Nanobody Replacements Against a Novacetimonas Restriction Endonuclease

The target is a restriction endonuclease from Novacetimonas, shown here as the modeled chain: MGEKRKQTSSKTEVHNEPAIEVKSNKVTLTVLNDTIRKKESVGAELIAIVSTQGFTKPAREEAKKRNISVAVIPEAVIIEHRKDREKDKK

The starting binder is a nanobody, and residues in both chains are numbered sequentially as shown: QVQLVEYGGGSVQAGGYLRLSCVASGSIGYLIATGWYRQAPGKERELVASIESNGRTDYADSVKGRFTISRDNAKNTVYLQMNSLKPEDTAVYYCAALYLSGGIRAYWGQGTQVTVSS

Both the structures and the binding effects described here are computed from models, and no experiment has yet tested them.

Problem: Position 33 of the binder sits in CDR1, where the starting design has a small alanine. The first step is A33R, which puts a long, positively charged side chain there. True or false: relative to the parent, A33R is predicted to favor binding to the target.

Solution: True; the model predicts better binding, and R33 is carried forward into the parent. A33 makes only slight contact with the target's A71. R33 hydrogen-bonds to the target's S69 and lies against both S69 and A71, on a strand. A plausible reason is that the longer, polar side chain reaches a partner that alanine cannot. The binder also shifts on the target: A106 and W108 now meet the target's M1, while L47 loses its contacts with N67 and L98 loses I20. The gain therefore may not belong to the new side chain's contacts alone.

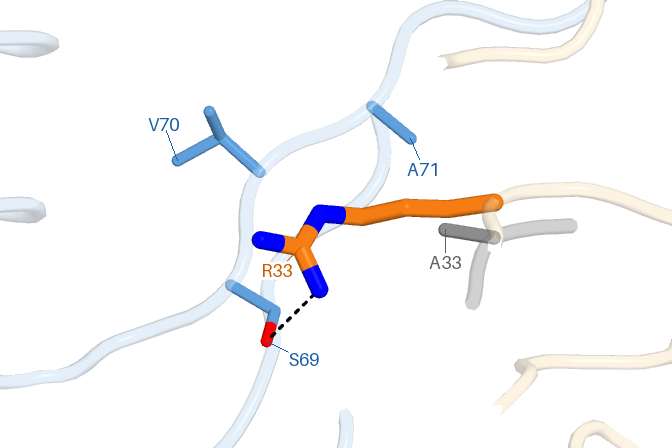
A33R in close-up, with the old side chain in gray, the new one in orange and the target's S69, V70 and A71 in blue. Here and below, any dashes link polar atoms that lie close in one sampled model; the text counts only contacts that most of the models share.

Problem: Position 98 is in CDR3. The next step is L98W, which trades a medium-sized nonpolar side chain for a large aromatic one. Is predicted binding to the target preserved in the L98W variant?

Solution: No, it is greatly reduced in the prediction, and the parent keeps L98. In the parent, L98 lies against the target's A48, a small strand residue. The model finds no settled placement for the variant, so contacts for W98 cannot be read with any trust. Tryptophan is as greasy as this spot could ask for, so its bulk is the likelier difficulty.

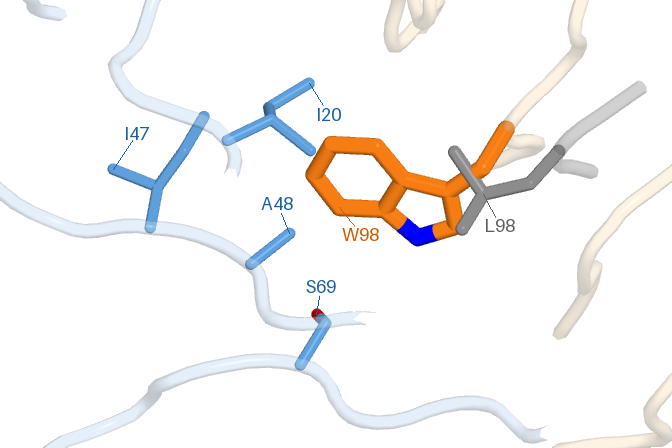
L98W in close-up, with the target's I20, I47, A48 and S69.

Problem: Position 56 lies in CDR2 and holds an arginine. R56V replaces it with a short, uncharged, nonpolar side chain. Could R56V cost the binder some of its predicted grip on the target?

Solution: Yes, the grip is expected to loosen severely, and R56 stays. R56 does something that looks awkward on paper: it sits close to the target's R60, another positive charge, yet its long side chain also lies along that residue. V56 keeps no steady contact with the target. D58 of the binder gains some packing against the target's K64, but this does not make up the loss. Valine is probably too short to cover R60 as arginine does.

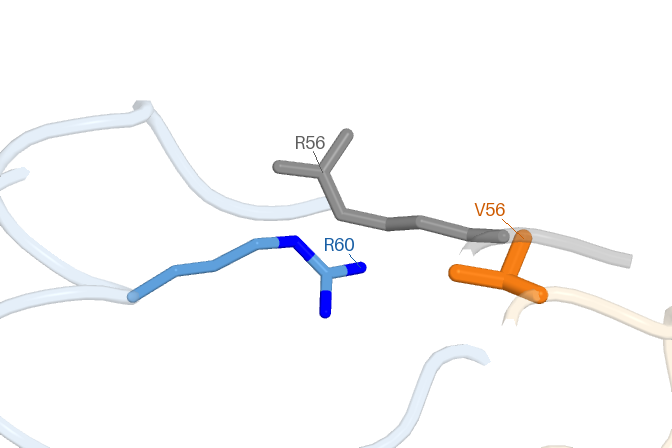
R56V in close-up, with the target's R60.

Problem: The next step returns to CDR3 with L98F, an aromatic replacement smaller than tryptophan. Does the L98F variant show enhanced predicted affinity over the parent?

Solution: No, the predicted affinity is far lower, and L98 remains. The parent's leucine rests on the target's A48, whereas the phenylalanine variant has no reliably modeled position, leaving its contacts unknown. Phenylalanine is nonpolar too, so loss of greasy character is not a good explanation. As an inference, the flat ring suits the space beside this small alanine less well than leucine's compact, branched side chain.

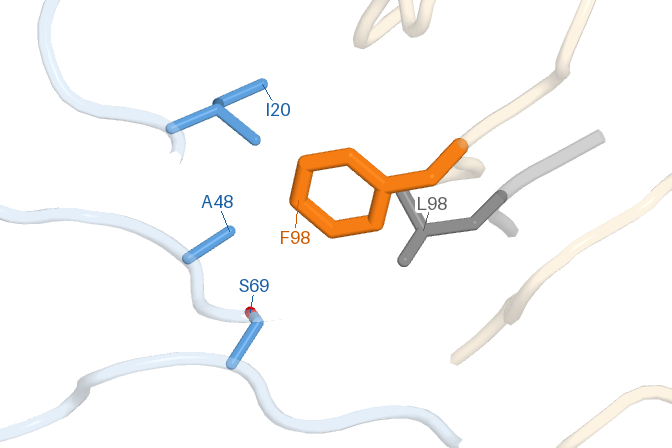
L98F in close-up, with the target's I20, A48 and S69.

Problem: Position 52 is a glutamate in CDR2. E52G removes the side chain altogether. What is the net effect on predicted binding when the parent is altered to give the E52G variant?

Solution: A large net loss in predicted binding, so E52 is kept. This glutamate does three jobs in the parent: it forms a salt bridge with the target's R60, lies against A71, and hydrogen-bonds to the backbone of V72. Glycine has no side chain with which to do any of them. The variant's pose is itself uncertain, but the missing charge and missing reach give a plausible account of the drop.

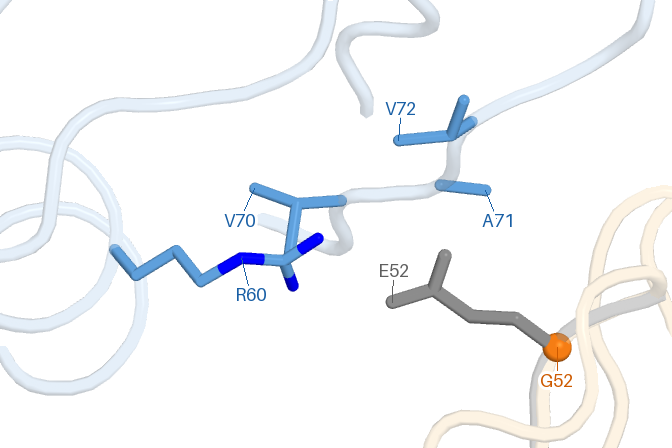
E52G in close-up, laid onto the earlier design's pose, with the target's R60, V70, A71 and V72.

Problem: Position 30, in CDR1, is a tyrosine. Y30K swaps its aromatic ring for a flexible, positively charged chain. True or false: relative to the parent, Y30K is predicted to favor binding to the target.

Solution: False; it is predicted to disfavor binding strongly, and Y30 stays in the parent. The tyrosine rests on the target's I73, P74 and V77, a largely nonpolar patch. With lysine the model no longer settles on a dependable arrangement. The likely trouble is a charge placed against a surface that offers it little in return.

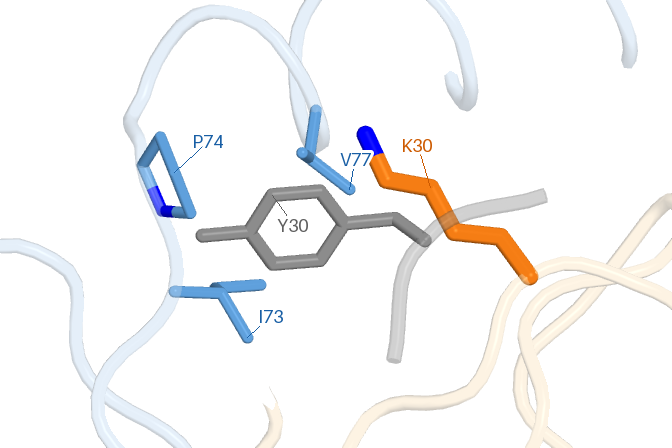
Y30K in close-up, with the target's I73, P74 and V77.

Problem: R56Q revisits CDR2, this time with a side chain that is polar but uncharged. It removes the like charge near the target while keeping the ability to hydrogen-bond. Is predicted binding preserved in the R56Q variant?

Solution: No, it is much reduced in the prediction, and R56 is retained. Q56 does form a hydrogen bond to the target's R60, but it no longer packs along that residue as R56 does. Elsewhere, D58 gains packing on the target's K64 and A106 loses its contact with M1. The inference is that a hydrogen bond, even with the charge clash relieved, does not replace the broad coverage of R60.

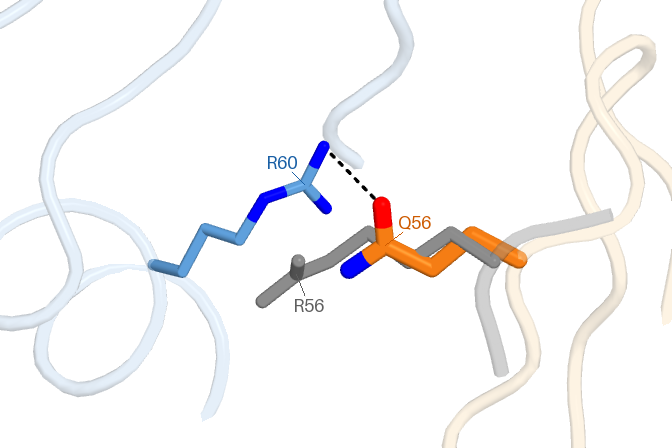
R56Q in close-up, with the target's R60.

Problem: R33, carried in the parent's CDR1, now becomes aspartate. R33D reverses the charge and shortens the side chain. Could R33D cost the binder some of its predicted grip on the target?

Solution: Yes, the grip is predicted to loosen severely, so R33 stays. The arginine hydrogen-bonds to the target's S69 and packs on S69 and A71. D33 keeps only the contact with A71. L98 regains a contact with the target's I20, yet the predicted balance is still strongly unfavorable. The shorter side chain probably cannot hold on to S69, and its reversed charge may add to the cost.

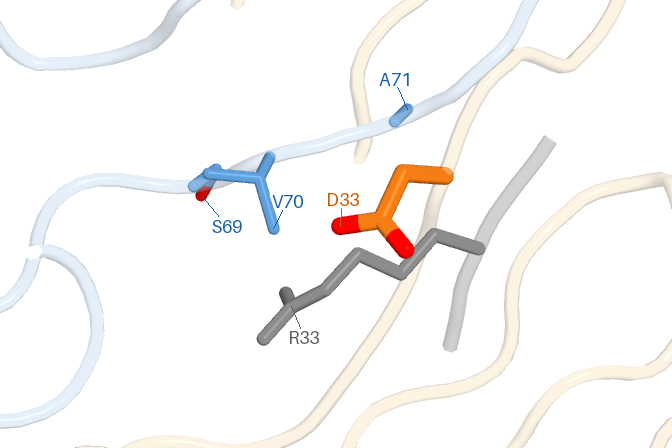
R33D in close-up, with the target's S69, V70 and A71.

Problem: Y30V is another replacement in CDR1. Valine is smaller than tyrosine and has no ring, but it is nonpolar. Does the Y30V variant show enhanced predicted affinity over the parent?

Solution: No, the predicted affinity is comparable, and the parent continues with Y30. This is instructive, because the contacts change a good deal. Tyrosine's packing on the target's I73, P74 and V77 disappears, and V30 only just reaches H81. The contacts do not explain why so little is lost. One cautious reading is that an uncharged, nonpolar side chain is tolerated here even when it contributes little.

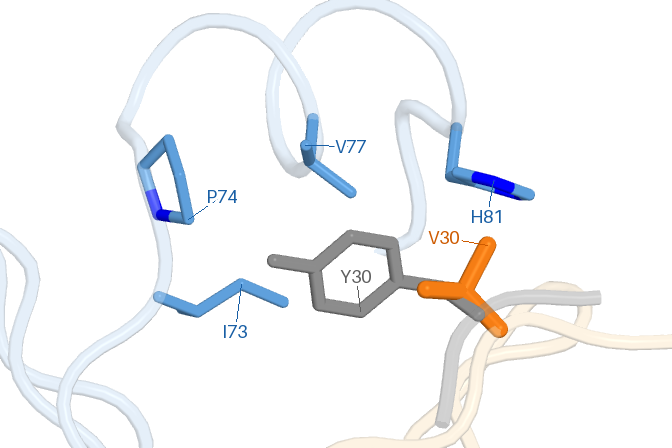
Y30V in close-up, with the target's I73, P74, V77 and H81.

Problem: Position 104 is an isoleucine in CDR3. I104R replaces it with a long, charged side chain. What is the net effect on predicted binding when the parent is altered to give the I104R variant?

Solution: A net loss in predicted binding, plain though not among the most severe, and I104 is kept. The isoleucine packs on the target's I20 and V50, both nonpolar strand residues. R104 makes only faint contact with P18, I20 and I47, and the whole binder shifts. I32 moves from the target's I73 to I20, R105 picks up P18, and R33 loses both its hydrogen bond to S69 and its packing on A71. A charged side chain is likely a poor match for this greasy patch.

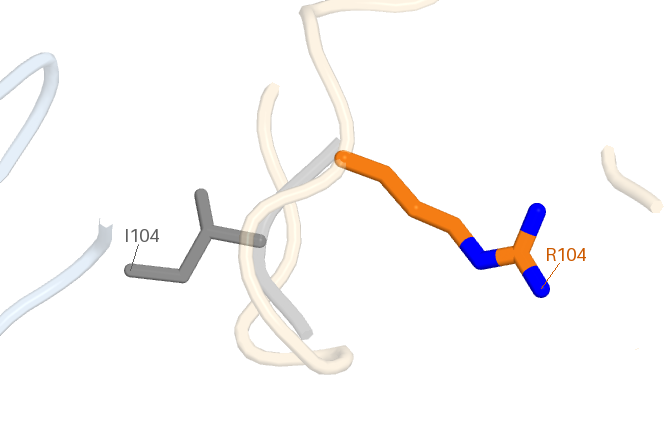
I104R in close-up, with the old binder laid onto the new pose and no target residue close enough to be drawn.

Problem: Position 100 is a leucine in CDR3. L100D puts a short, negatively charged side chain in its place. True or false: relative to the parent, L100D is predicted to favor binding to the target.

Solution: False; it is predicted to disfavor binding by a wide margin, and L100 stays. The leucine packs on the target's V77 and H81, which lie on a helix. The aspartate variant has no trustworthy pose, so its new contacts remain unknown. Losing a nonpolar side chain beside V77 and gaining a charge there is a reasonable explanation.

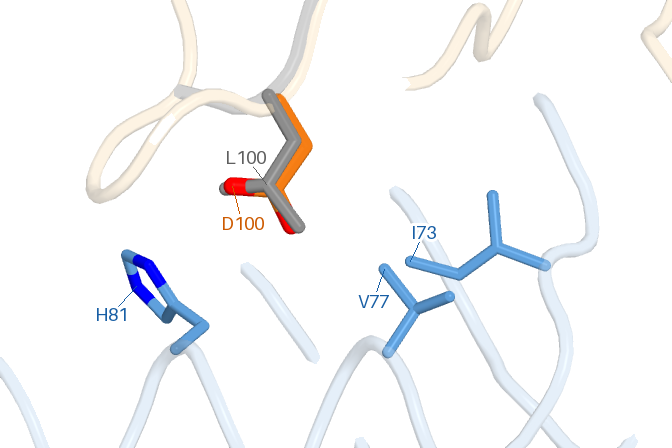
L100D in close-up, laid onto the earlier design's pose, with the target's I73, V77 and H81.

Problem: R56W brings a large aromatic side chain to CDR2 in place of the arginine. Is predicted binding to the target preserved in the R56W variant?

Solution: Yes, it is essentially preserved in the prediction, with no gain, so the parent retains R56. W56 loses the positive charge but still packs on the target's R60, as the arginine does. Contacts of A106 and W108 with the target's M1 drop away without a visible penalty. A broad aromatic surface can plausibly lie against an arginine, which would let tryptophan do the same covering job.

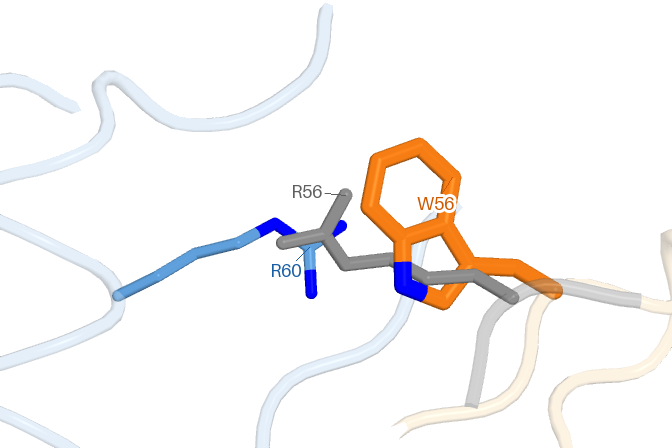
R56W in close-up, with the target's R60.

Problem: L98P places a compact, rigid residue in the CDR3 loop. Could L98P cost the binder some of its predicted grip on the target?

Solution: Yes, the grip is predicted to loosen severely, and L98 holds its place. The parent's leucine packs on the target's A48; the proline variant has no firm modeled placement. Proline is nonpolar but smaller than leucine, and it stiffens the backbone. Either property could spoil the fit, and the contacts cannot say which.

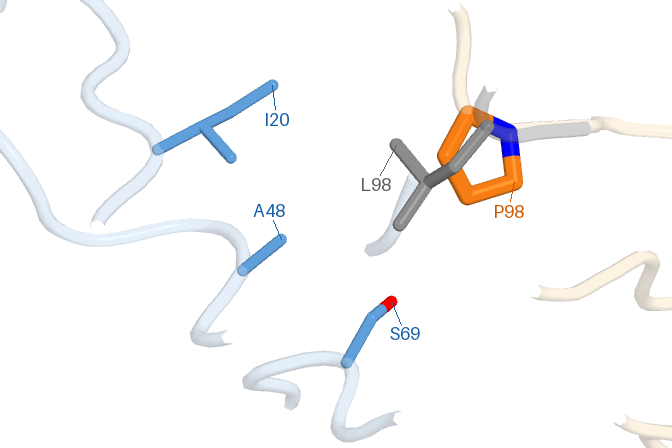
L98P in close-up, laid onto the earlier design's pose, with the target's I20, A48 and S69.

Problem: E52D is the gentlest kind of replacement in CDR2: the negative charge stays and the side chain becomes slightly shorter. Does the E52D variant show enhanced predicted affinity over the parent?

Solution: No, it is greatly diminished in the prediction, and E52 stays. In the parent, glutamate joins a salt bridge to the target's R60, packing on A71 and a hydrogen bond to the backbone of V72. The aspartate variant has no reliable pose, although its charge is the same. The inference is that charge alone is not enough, and that glutamate's extra length matters for serving all these partners at once.

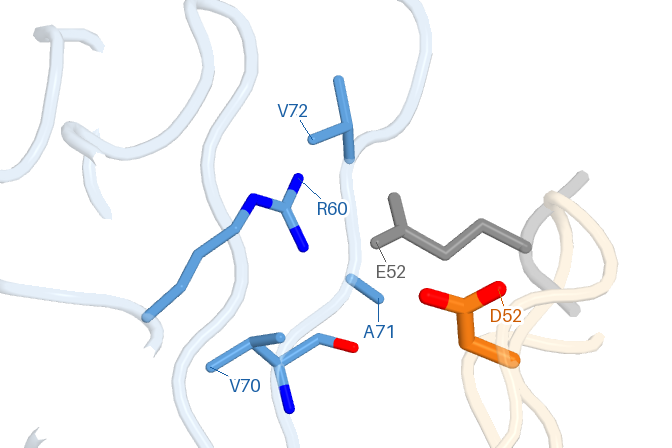
E52D in close-up, with the target's R60, V70, A71 and V72.

Problem: R56Y offers CDR2 an aromatic ring that also carries a polar hydroxyl. What is the net effect on predicted binding when the parent is altered to give the R56Y variant?

Solution: No net effect is predicted, and R56 remains in the parent. Y56 packs on the target's R60, just as R56 does, while removing the nearby like charge. That removal brings no predicted benefit. Keeping a sizable side chain against R60 appears to be what counts.

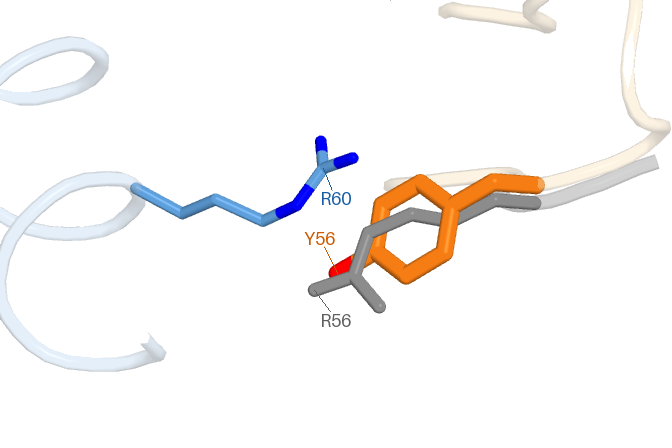
R56Y in close-up, with the target's R60.

Problem: Position 106, late in CDR3, is an alanine. A106R extends it into a long, positively charged side chain. True or false: relative to the parent, A106R is predicted to favor binding to the target.

Solution: True; the model predicts better binding, and R106 joins R33 in the parent. A106 touches the target's M1. R106 gives that up and packs on I47, a loop residue, while W108 also lets go of M1. The longer side chain plausibly reaches a more useful surface. No charged partner appears among its contacts, so there is no basis for crediting a salt bridge.

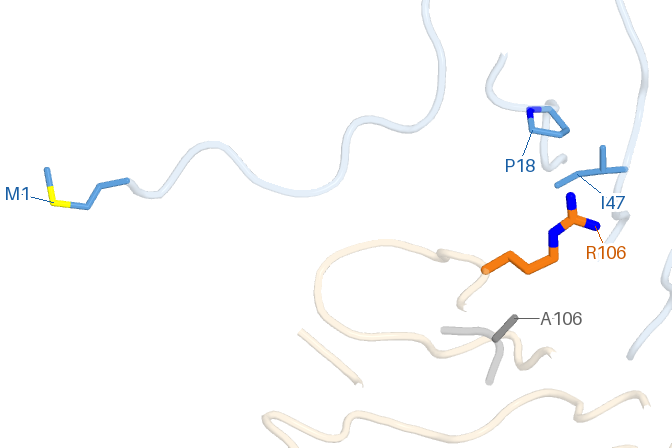
A106R in close-up, with the target's M1, P18 and I47.

Problem: Position 103 is a glycine in CDR3. G103S adds a small polar side chain. Is predicted binding to the target preserved in the G103S variant?

Solution: It is preserved and improved in the prediction, and S103 is carried forward alongside R33 and R106. G103 has no steady contact with the target, and S103 has only a slight one with R85. The binder also shifts its pose. These contacts are too thin to explain the gain. Serine usually makes a loop less flexible than glycine does, which may help, but that remains a guess.

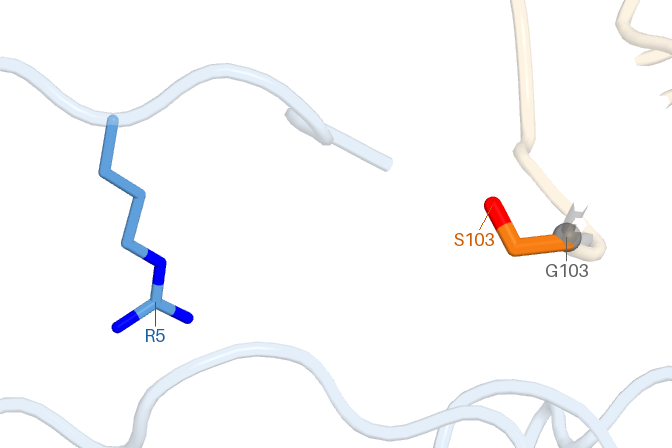
G103S in close-up, with the target's R5.

Problem: E52Y replaces the CDR2 glutamate with a large aromatic residue that has no negative charge. Could E52Y cost the binder some of its predicted grip on the target?

Solution: Yes, a severe loosening is predicted, and E52 is kept. The salt bridge to the target's R60 cannot survive the loss of charge, and the glutamate's contacts with A71 and the backbone of V72 are also at stake. The model does not place the variant dependably. Tyrosine has size and a polar group, but it probably cannot stand in for a charged side chain here.

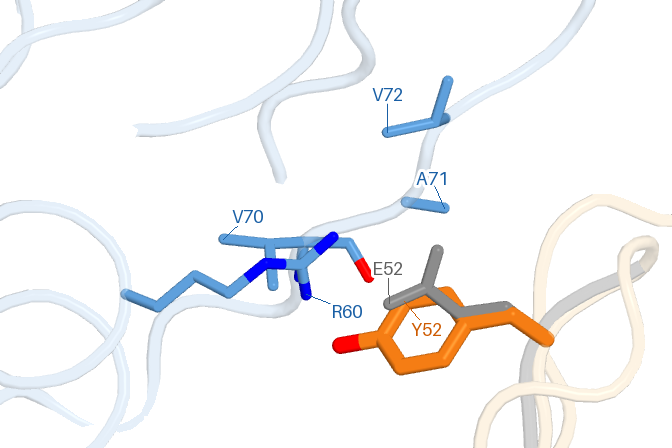
E52Y in close-up, laid onto the earlier design's pose, with the target's R60, V70, A71 and V72.

Problem: Position 105 is an arginine in CDR3, next to the isoleucine at 104. R105W exchanges its charge for a broad aromatic ring. Does the R105W variant show enhanced predicted affinity over the parent?

Solution: No, it is diminished in the prediction, and R105 stays. The arginine only grazes the target's I20, while W105 packs on H15. The pose shifts, and Y37 gains a hydrogen bond to the target's S69. On contacts alone this looks like an improvement, so they do not explain the loss.

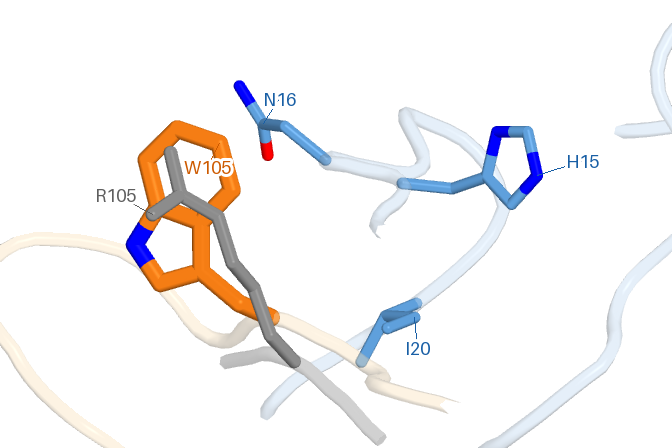
R105W in close-up, with the target's H15, N16 and I20.

The best design overall carries A33R, A106R and G103S together, and it is predicted to bind far better than the starting nanobody: QVQLVEYGGGSVQAGGYLRLSCVASGSIGYLIRTGWYRQAPGKERELVASIESNGRTDYADSVKGRFTISRDNAKNTVYLQMNSLKPEDTAVYYCAALYLSGSIRRYWGQGTQVTVSS

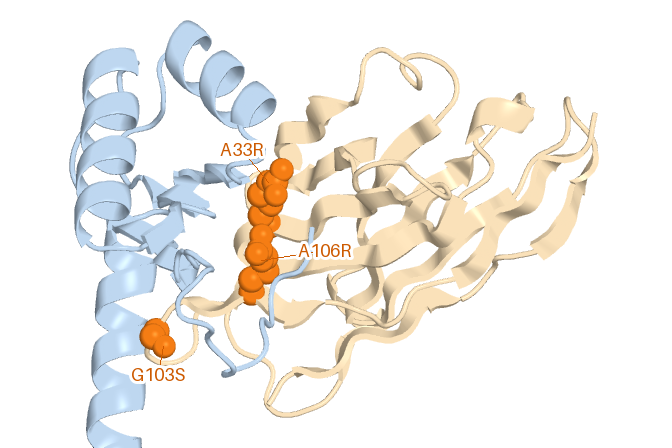
The whole final complex, with the target in pale blue, the binder in pale orange and the side chains that differ from the start as orange spheres.

What does this target want from a binder? The predictions favor a glutamate at position 52, long enough and charged to engage R60 while also meeting A71 and the backbone of V72; glycine, aspartate and tyrosine all fare far worse. They favor leucine at 98 beside A48, where larger aromatics and proline alike are costly. At 100 and 104 they favor keeping the nonpolar leucine and isoleucine against V77, H81, I20 and V50. Only a charged replacement is tried at each, so other nonpolar choices remain open.

Position 56 needs a side chain that covers R60. Arginine, tryptophan and tyrosine do this about equally well in the models, while valine and glutamine fall far short. Position 30 accepts tyrosine or valine but not lysine, so a positive charge is best avoided there. Arginine is favored at 33, where it reaches S69, over both alanine and aspartate, and at 106, where it meets I47, over alanine. Serine at 103 is favored over glycine, and arginine at 105 over tryptophan, for reasons the contacts leave unclear.

The broad lesson is to match each patch: nonpolar side chains on the greasy strand and helix surfaces, a well-placed negative charge for R60, and long polar reach toward S69. A new contact is not a gain in itself, as Q56 and W105 both show in these predictions.